# Nanobody substitutions against a DUF1828 domain-containing protein

Target (Bacteroidota/Chlorobiota group): MKSKASWVELYRNKKGVIYQCENTHKFIVEFGGTTTFFTFQQFKDFGRVIAQINLNVMLERIERAFDVEIIYLPQNDQIYQLEVCEVYYLKDLLAGAKAFLELNSLLHELAISAFETENCSIA

Starting nanobody: QVQLQESGGGLVQAGGSLRLSCAASGSFLIRLNSGWYRQAPGKEREQVAGILSNGRTYYADSVKGRFTISRDNDTVYLQMNSLKPEDTAVYYCAAYFYDVSRGGEKSDYWGQGTQVTVSS

Co-folded model of the target and the binder:
């Protein structure tokens, strides 16, 4: 609840921030005044759904006055009501967090490979 | 599961009024993003009116000023005034949202439809 000291920031933008808790490994998404806690699988599923929202379709619906998407997260007891701008920033937020995790994994692999290369046996 | 039930359709003379109701069984989700659609014979289904969770409404140009969408906690209404023969159609209530737990595709929930017939 007040354990932000154990939360590692993965990515931040104008509308929100994503952390991962060091102790529980859960992901924390703070966006638009809402905070949602995700397991790794729930975070992946959430990211997939947000990535699939077609912004061009939303923009084309402006003439029909439907400019929000409703995202229902029953396992997290959460509902997001997202305008086009919010969808844009949430896509960016989730993509940035994913890129951060992937970069850290790649740097770990490179550091291990560099160590192995530098320690090649000297015959 | 969300199940939608329309009521209030029927036969009415031109210039008359009808009030359609849409009740959802077992779900608060109808209040989040819902609307009324209609389909006349030989035509594509069209959105007539919509109401969002924040209360914002939409109306098709052909019904502006004559139709009013509203809701309470568990029912969405369409008040149809000054009805014209061209309003004759099957009217459907719909609610739609993305459900992350069900694979993440946008889910559309539809009622069975209620016939509105406007005689000249």
């Amino acid at each position: 609840m007040k354990s932000k000291a154990s939360w590692v920031e993965l990515y931040r933008n104008k509308k929100g921030v994503i952390y991962q808790c060091e102790n529980t490994h859960k992901f924390i998404v703070e966006f638009g005044g809402t905070t949602t806690f995700f397991t790794f699988q729930q975070f992946k599923d959430f990211g997939r759904v947000i990535a699939q929202i077609n912004l061009n379709v939303m923009l084309e619906r402006i003439e029909r006055a439907f400019d929000v998407e409703i995202i229902y997260l029953p396992q997290n007891d959460q509902i997001y009501q997202l305008e086009v701008c919010e969808v844009y920033y949430l896509k960016d937020l989730l993509a940035g967090a994913k890129a951060f995790l992937e970069l850290n994994s790649l740097l770990h692999e490179l550091a291990i490979s560099a160590f192995e290369t530098e320690n090649c046996s000297i015959a | 599961q969300v199940q939608l039930q329309e009521s209030g359709g029927g036969l009415v003379q031109a210039g008359g009024s009808l009030r359609l109701s849409c009740a959802a069984s077992g779900s608060f989700l109808i209040r989040l993003n819902s609307g009324w659609y209609r389909q006349a014979p030989g035509k594509e289904r069209e959105q007539v009116a919509g109401i969002l969770s924040n209360g914002r409404t939409y109306y098709a140009d052909s019904v502006k000023g004559r139709f009013t969408i509203s809701r309470d906690n568990d029912t969405v209404y369409l008040q149809m005034n000054s009805l014209k023969p061209e309003d004759t159609a099957v009217y459907y209530c719909a609610a739609y949202f993305y459900d992350v737990s069900r694979g993440g595709e946008k889910s559309d929930y539809w009622g069975q439809g209620t016939q509105v017939t406007v005689s000249s």

The target site comprised strand residues V68 to L73, I79, Q81 and E83, a loop at R64 to F66, and helical residues including D45, F46, V49, R61 and P74. Numbering is sequential along each chain and follows no antibody scheme.

All structures and binding effects reported here were predicted, not measured. Each design was made from, and compared with, the best one so far, called the template. The starting nanobody had no reliably modelled binding position.

## 1. Y96N

Introducing Y96N in CDR3 brought an improvement in predicted binding. N96 made no consistent contact with the target, and the start offered no dependable complex for comparison, so contacts did not explain the gain. This design became the template.

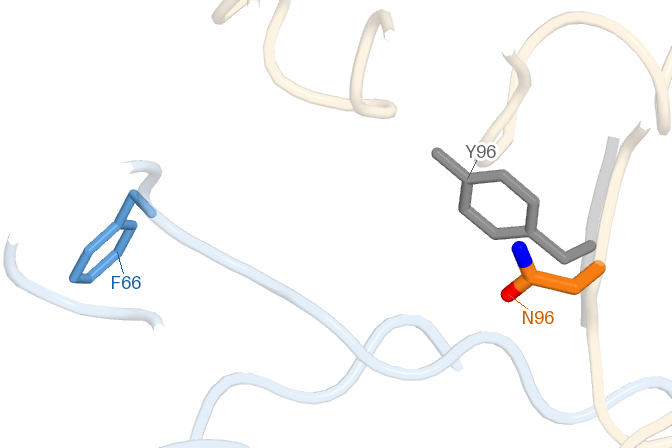
Y96N with target F66, showing the old side chain in gray, the new in orange and the target in blue. Throughout, dashed lines are the polar contacts of just the one model drawn; the discussion ignores those that don't recur across predictions.

## 2. N33T and S53D

N33T in CDR1 and S53D in CDR2 together appeared highly favorable to predicted binding. N33 had hydrogen-bonded to the backbone of target V68, whereas T33 held no stable contact. S53 had grazed target V68, I70 and Q81; D53 grazed only Q81.

The gain may have arisen elsewhere. Binder L32 moved from target I70 to Y72 and I79, and binder Y58 settled against target F66, although binder L52 left target A65. Both substitutions were kept, their separate effects unknown.

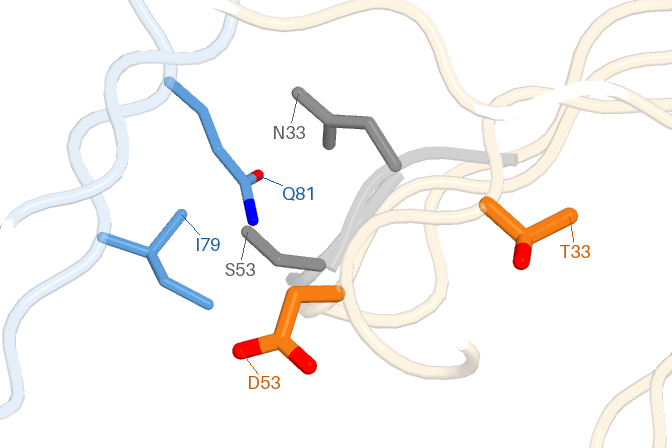
N33T and S53D with target I79 and Q81, the two designs superimposed.

## 3. D99L and E105P

When D99L and E105P were introduced into CDR3, predicted binding declined sharply. D99 had rested against target Y72 and P74, and E105 had brushed target Q52. The variant could not be placed reliably. Losing the negative charges or constraining the loop with proline might have been responsible, and neither substitution was kept.

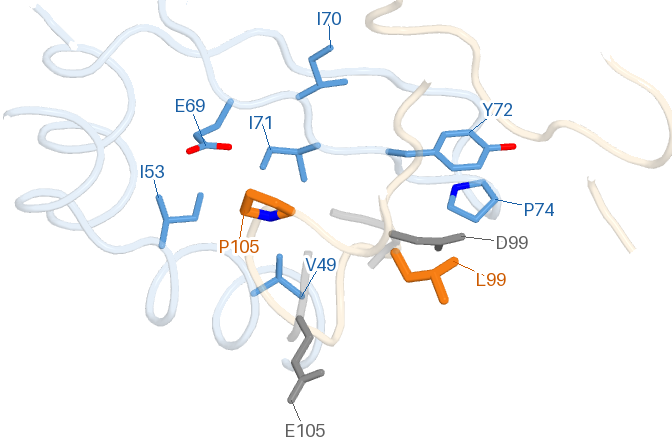
D99L and E105P with target Q52's neighbor I53, Y72 and P74, the two designs superimposed.

## 4. N54Q and K106E

Once N54Q in CDR2 and K106E in CDR3 were made, the modelled interaction was severely undermined. N54 had lightly touched target Q81, while Q54 had no lasting contact. K106 had formed a salt bridge with target E69, despite lying near the positive R61; E106 only skimmed target R64.

The nanobody shifted, separating binder Y98 from target V49 and I53, and binder D99 from target Y72. Repulsion from E69 was a plausible cause, though N54Q could have contributed. The pair was dropped.

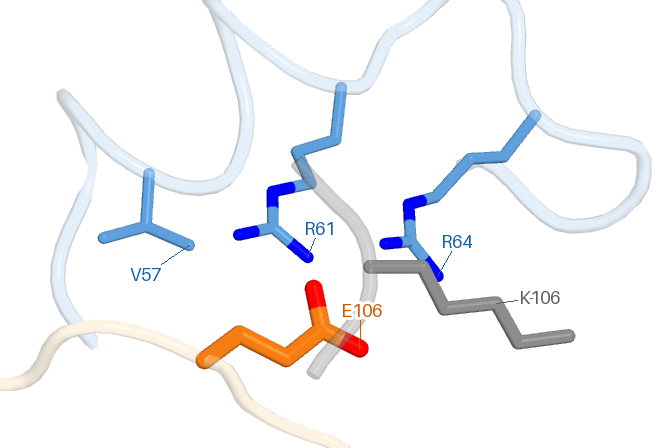
K106E with target V57, R61 and R64, the two designs superimposed.

## 5. F97Y

Introducing F97Y in CDR3 gave better predicted binding. Both rings lay against target I70 and Y72, so the added hydroxyl preserved the aromatic packing and had no evident partner itself. Elsewhere, binder R31 gained a backbone hydrogen bond to target Q81, and binder D53 pressed closer to Q81, suggesting an indirect benefit. Y97 was carried forward.

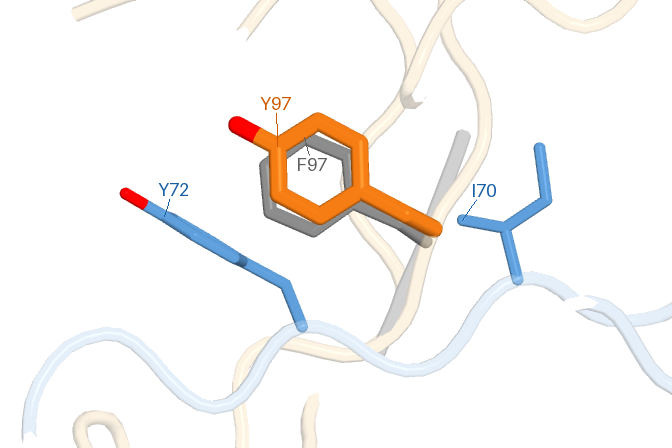
F97Y with target I70 and Y72.

## 6. L32N and Y98N

L32N in CDR1 and Y98N in CDR3 seemed very unfavorable to modelled binding. L32 had nestled against target Y72 and I79. Y98 had covered target V49, I53, E69 and I71, with main-chain hydrogen bonds to I70 and Y72, much like an added strand.

No dependable complex emerged. Small, polar asparagines probably suited these largely hydrophobic surfaces poorly, although the loss could not be assigned to either. Both were discarded.

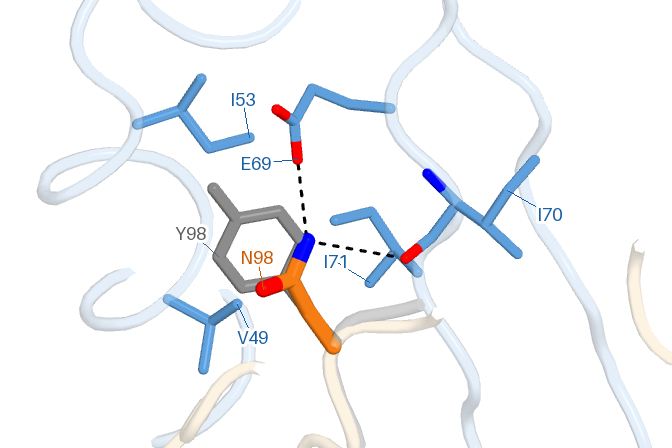
Y98N with target V49, I53, E69, I70 and I71.

## 7. V100P

When V100P was introduced into CDR3, predicted binding fell steeply. V100 had sat among target D45, F46, V49 and L73, and its backbone had hydrogen-bonded to that of target Y72. The variant had no trustworthy placement. Proline lacks an amide hydrogen and restricts the main chain, which likely disrupted this pairing. V100 stayed.

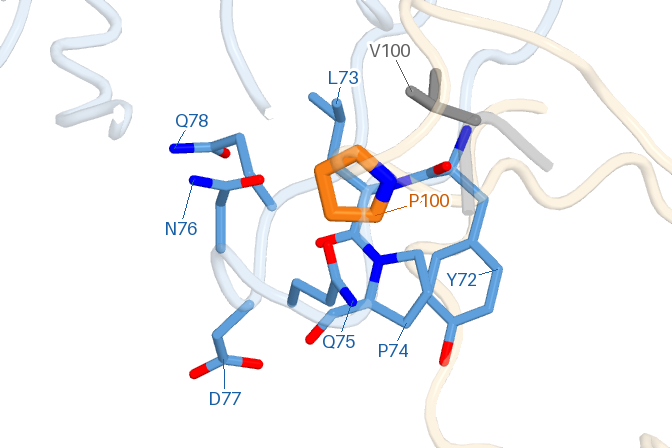
V100P with target Y72, L73 and P74, the two designs superimposed.

## 8. K106P

Once K106P was made in CDR3, the predicted interaction was greatly weakened. K106 had paired with target E69, whereas the variant found no reliable position on the target. Proline could not supply the salt bridge and may also have distorted the loop. The template kept K106.

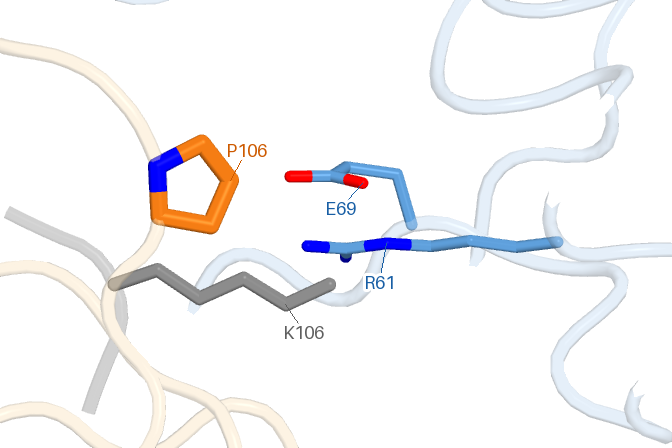
K106P with target R61 and E69.

## 9. L32I

Introducing L32I in CDR1 produced a large decline in predicted binding. L32 had fitted against target Y72 and I79, but with I32 the complex could not be modelled convincingly. Isoleucine is similarly hydrophobic but branches nearer the backbone, so shape probably mattered here. L32 was retained.

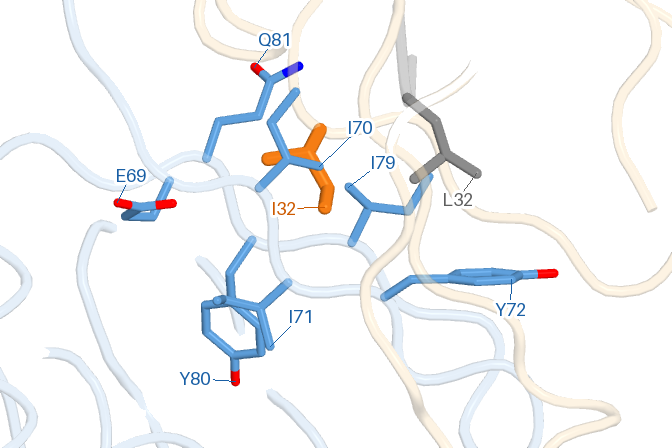
L32I with target I70, Y72, I79 and Q81, the two designs superimposed.

## 10. V100R

V100R in CDR3 appeared strongly unfavorable to predicted binding. Valine had occupied the mostly nonpolar patch around target F46, V49 and L73, while the arginine variant had no credible placement. A long, charged side chain was presumably hard to accommodate, even with target D45 nearby. It was not adopted.

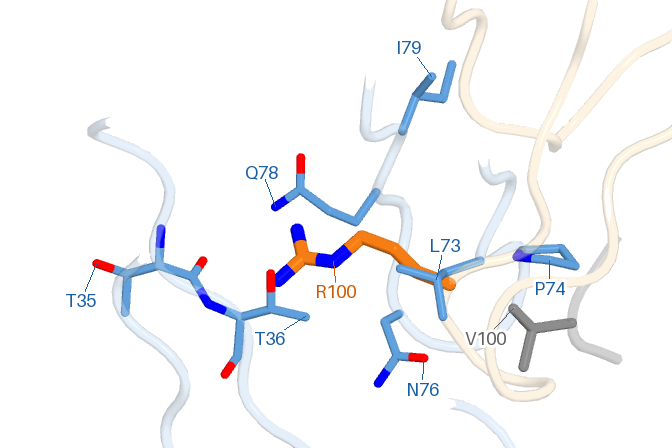
V100R with target L73, P74 and I79, the two designs superimposed.

## 11. R31I and V100I

When R31I in CDR1 and V100I in CDR3 were introduced, predicted binding declined. I31 kept the packing against target I79 and the backbone hydrogen bond to Q81 that R31 had made. I100 retained target F46, V49, L73 and the backbone bond to Y72, but exchanged D45 for I71.

These modest differences did not clearly explain the loss or identify which substitution caused it. The template was unchanged.

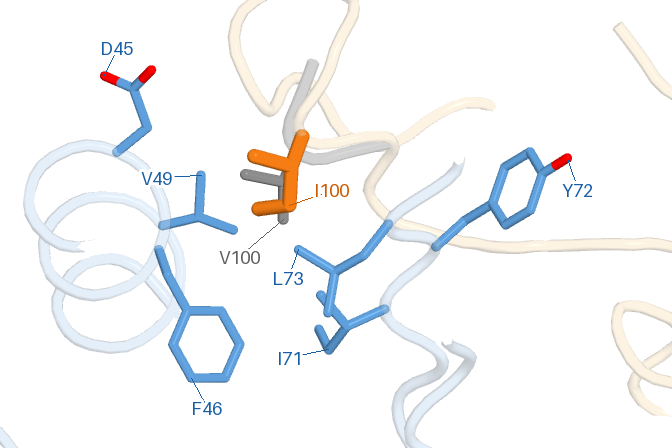
V100I with target D45, F46, V49, I71, Y72 and L73.

## 12. F28S and N96K

Once F28S in CDR1 and N96K in CDR3 were made, the modelled interaction was strengthened. F28 had leaned on target I79, which S28 only grazed. K96, like N96 in the template, just brushed target I70.

Meanwhile, binder L52 came to rest against target Q81, and binder D53 gained a hydrogen bond to it. Better seating of CDR2 may have explained the gain, but neither substitution was tested alone. Both entered the template.

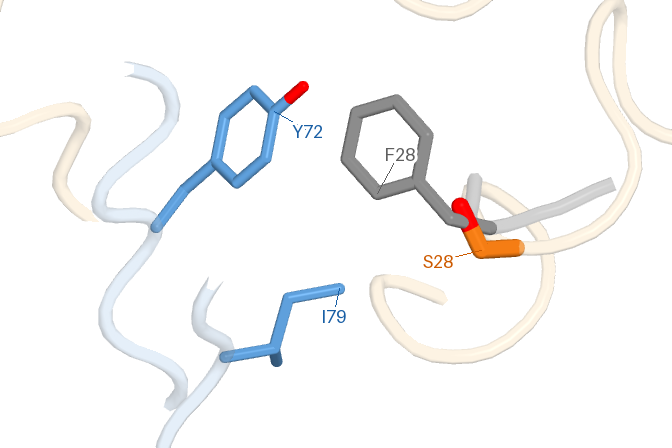
F28S with target Y72 and I79.

## 13. R31Y and L32F

Introducing R31Y and L32F in CDR1 led to a steep drop in predicted binding. In this template, R31 lay along target I79, hydrogen-bonded to its backbone, and made a backbone bond to Q81. Y31 merely skimmed target I70. F32 kept leucine's partners, target Y72 and I79, and added I70.

Binder L52 lost its packing with target Q81, and binder D53 its hydrogen bond there. The adjacent rings may have displaced both loops from this strand. The pair was rejected.

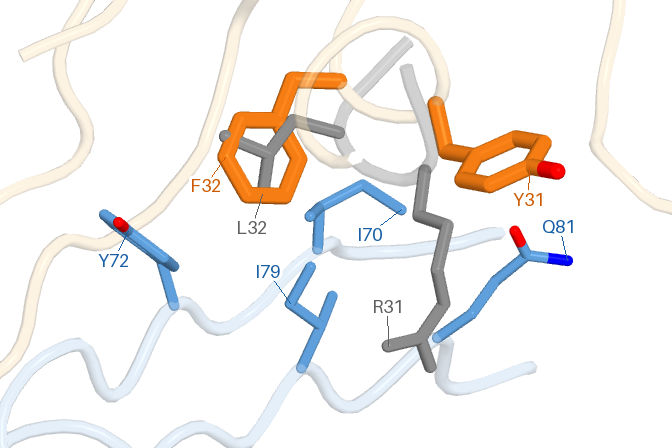
R31Y and L32F with target I70, Y72, I79 and Q81.

## 14. R31M

R31M in CDR1 seemed highly unfavorable to computed binding. M31 only brushed target I70 and I79, without arginine's hydrogen bonds to I79 and Q81. Methionine is also long and flexible but lacks the guanidinium group, suggesting that arginine's polar end helped hold the loop in place. R31 remained.

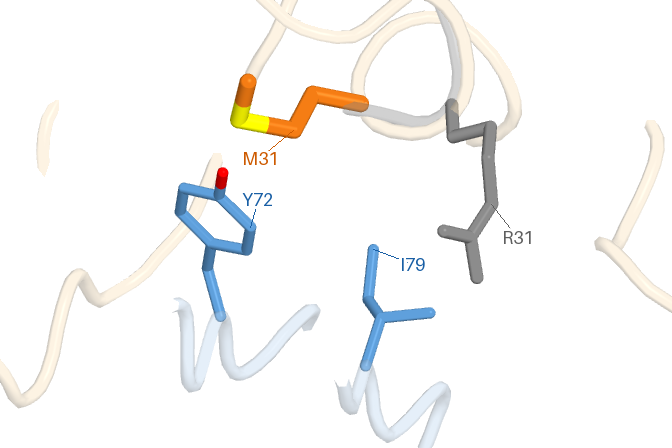
R31M with target Y72 and I79, the two designs superimposed.

## 15. R31F and L52T

When R31F in CDR1 and L52T in CDR2 were introduced, predicted binding declined greatly. F31 kept the backbone hydrogen bond to target Q81 but lost arginine's hold on I79. L52 had spanned target F66, V68, Q81 and E83, whereas the shorter, more polar T52 reached only Q81. Either loss could have mattered, and neither substitution was kept.

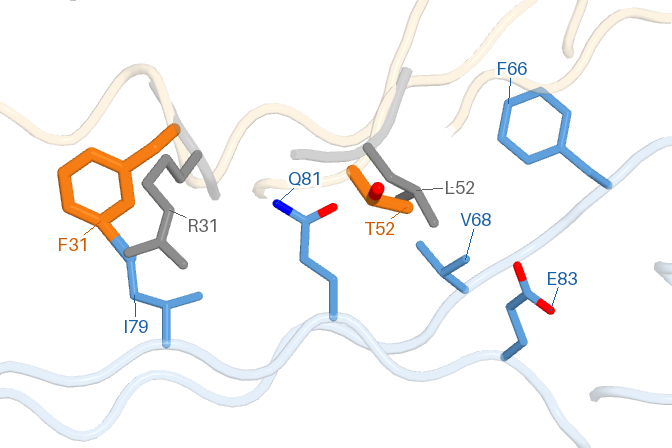
R31F and L52T with target F66, V68, I79, Q81 and E83.

## 16. K106Q

Once K106Q was made in CDR3, the predicted interaction was weakened. Q106 replaced the salt bridge to target E69 with a hydrogen bond and removed the like-charge pairing with target R61. Binder D53 also lost its hydrogen bond to target Q81, and binder R56 its packing against target E83.

The decline was milder than in the proline and glutamate designs, consistent with a neutral hydrogen bond partly replacing the charge. K106 was kept.

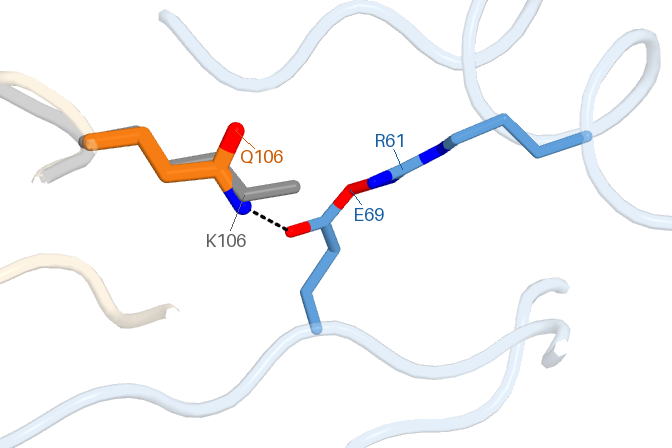
K106Q with target R61 and E69.

## 17. Y97V

Introducing Y97V in CDR3 gave much poorer predicted binding. Y97 had bridged target I70 and Y72, while V97 reached only I70. Binder D99 gained contact with target Y72, and binder G103 a backbone hydrogen bond to target R48. However, binder R31 and D53 lost hydrogen bonds to target I79 and Q81, respectively, and binder L52 left target E83. The ring probably helped seat the other loops too, and Y97 stayed.

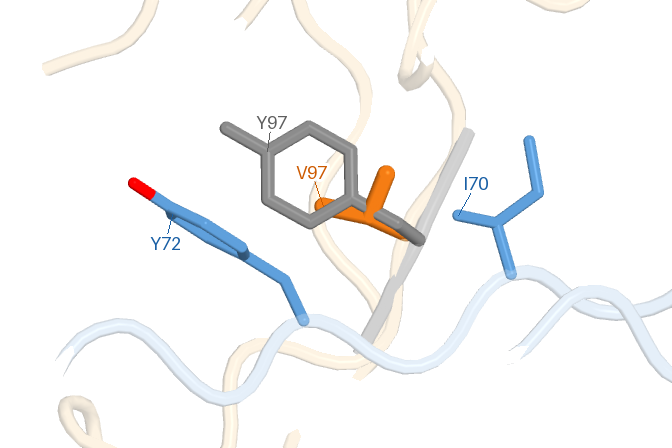
Y97V with target I70 and Y72.

## The final nanobody

Design 12 was the best overall, with a confidently modelled interface and far better predicted binding than the start. It carried F28S, N33T, S53D, Y96K and F97Y.

Final sequence: QVQLQESGGGLVQAGGSLRLSCAASGSSLIRLTSGWYRQAPGKEREQVAGILDNGRTYYADSVKGRFTISRDNDTVYLQMNSLKPEDTAVYYCAAKYYDVSRGGEKSDYWGQGTQVTVSS

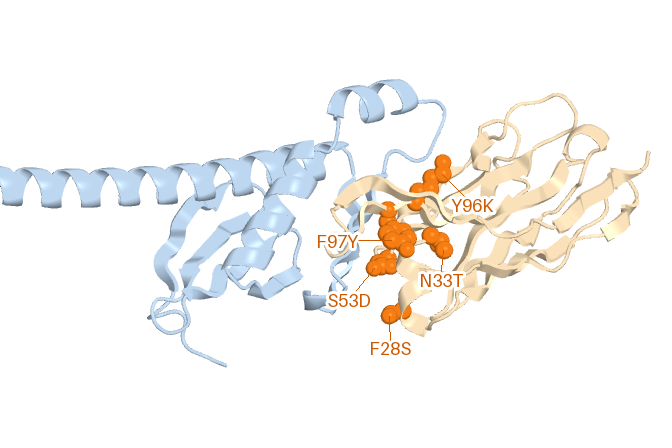
The final complex, with the target pale blue, the nanobody pale orange and side chains differing from the start as orange spheres.

## What the target wants from a binder

The predictions favored a CDR3 whose backbone paired with target I70 and Y72. Around that pairing, they favored a ring at binder position 97, tyrosine over phenylalanine, and a compact valine at 100 against target F46, V49 and L73. Binder Y98 covered target V49, I53 and I71, though it was never changed alone. At 106, they preferred a positive lysine facing target E69.

In CDR1, they favored arginine at 31 and leucine at 32, against target I79 and Y72. CDR2 contributed L52 across target F66 and V68, D53 bonding to target Q81, and R56 in a salt bridge with target E83. Binder Y58 and framework Q47 held the target loop at R64 to F66. These CDR2 and framework roles rested mainly on modelled contacts.

The predictions argued against proline at binder positions 100 and 106, arginine at 100, loss of the charge at 106, valine at 97, methionine at 31 and even isoleucine at 32. Every improvement after the first coincided with new contacts by unchanged residues, so the predictions also favored substitutions that let the neighboring loops sit well on the target.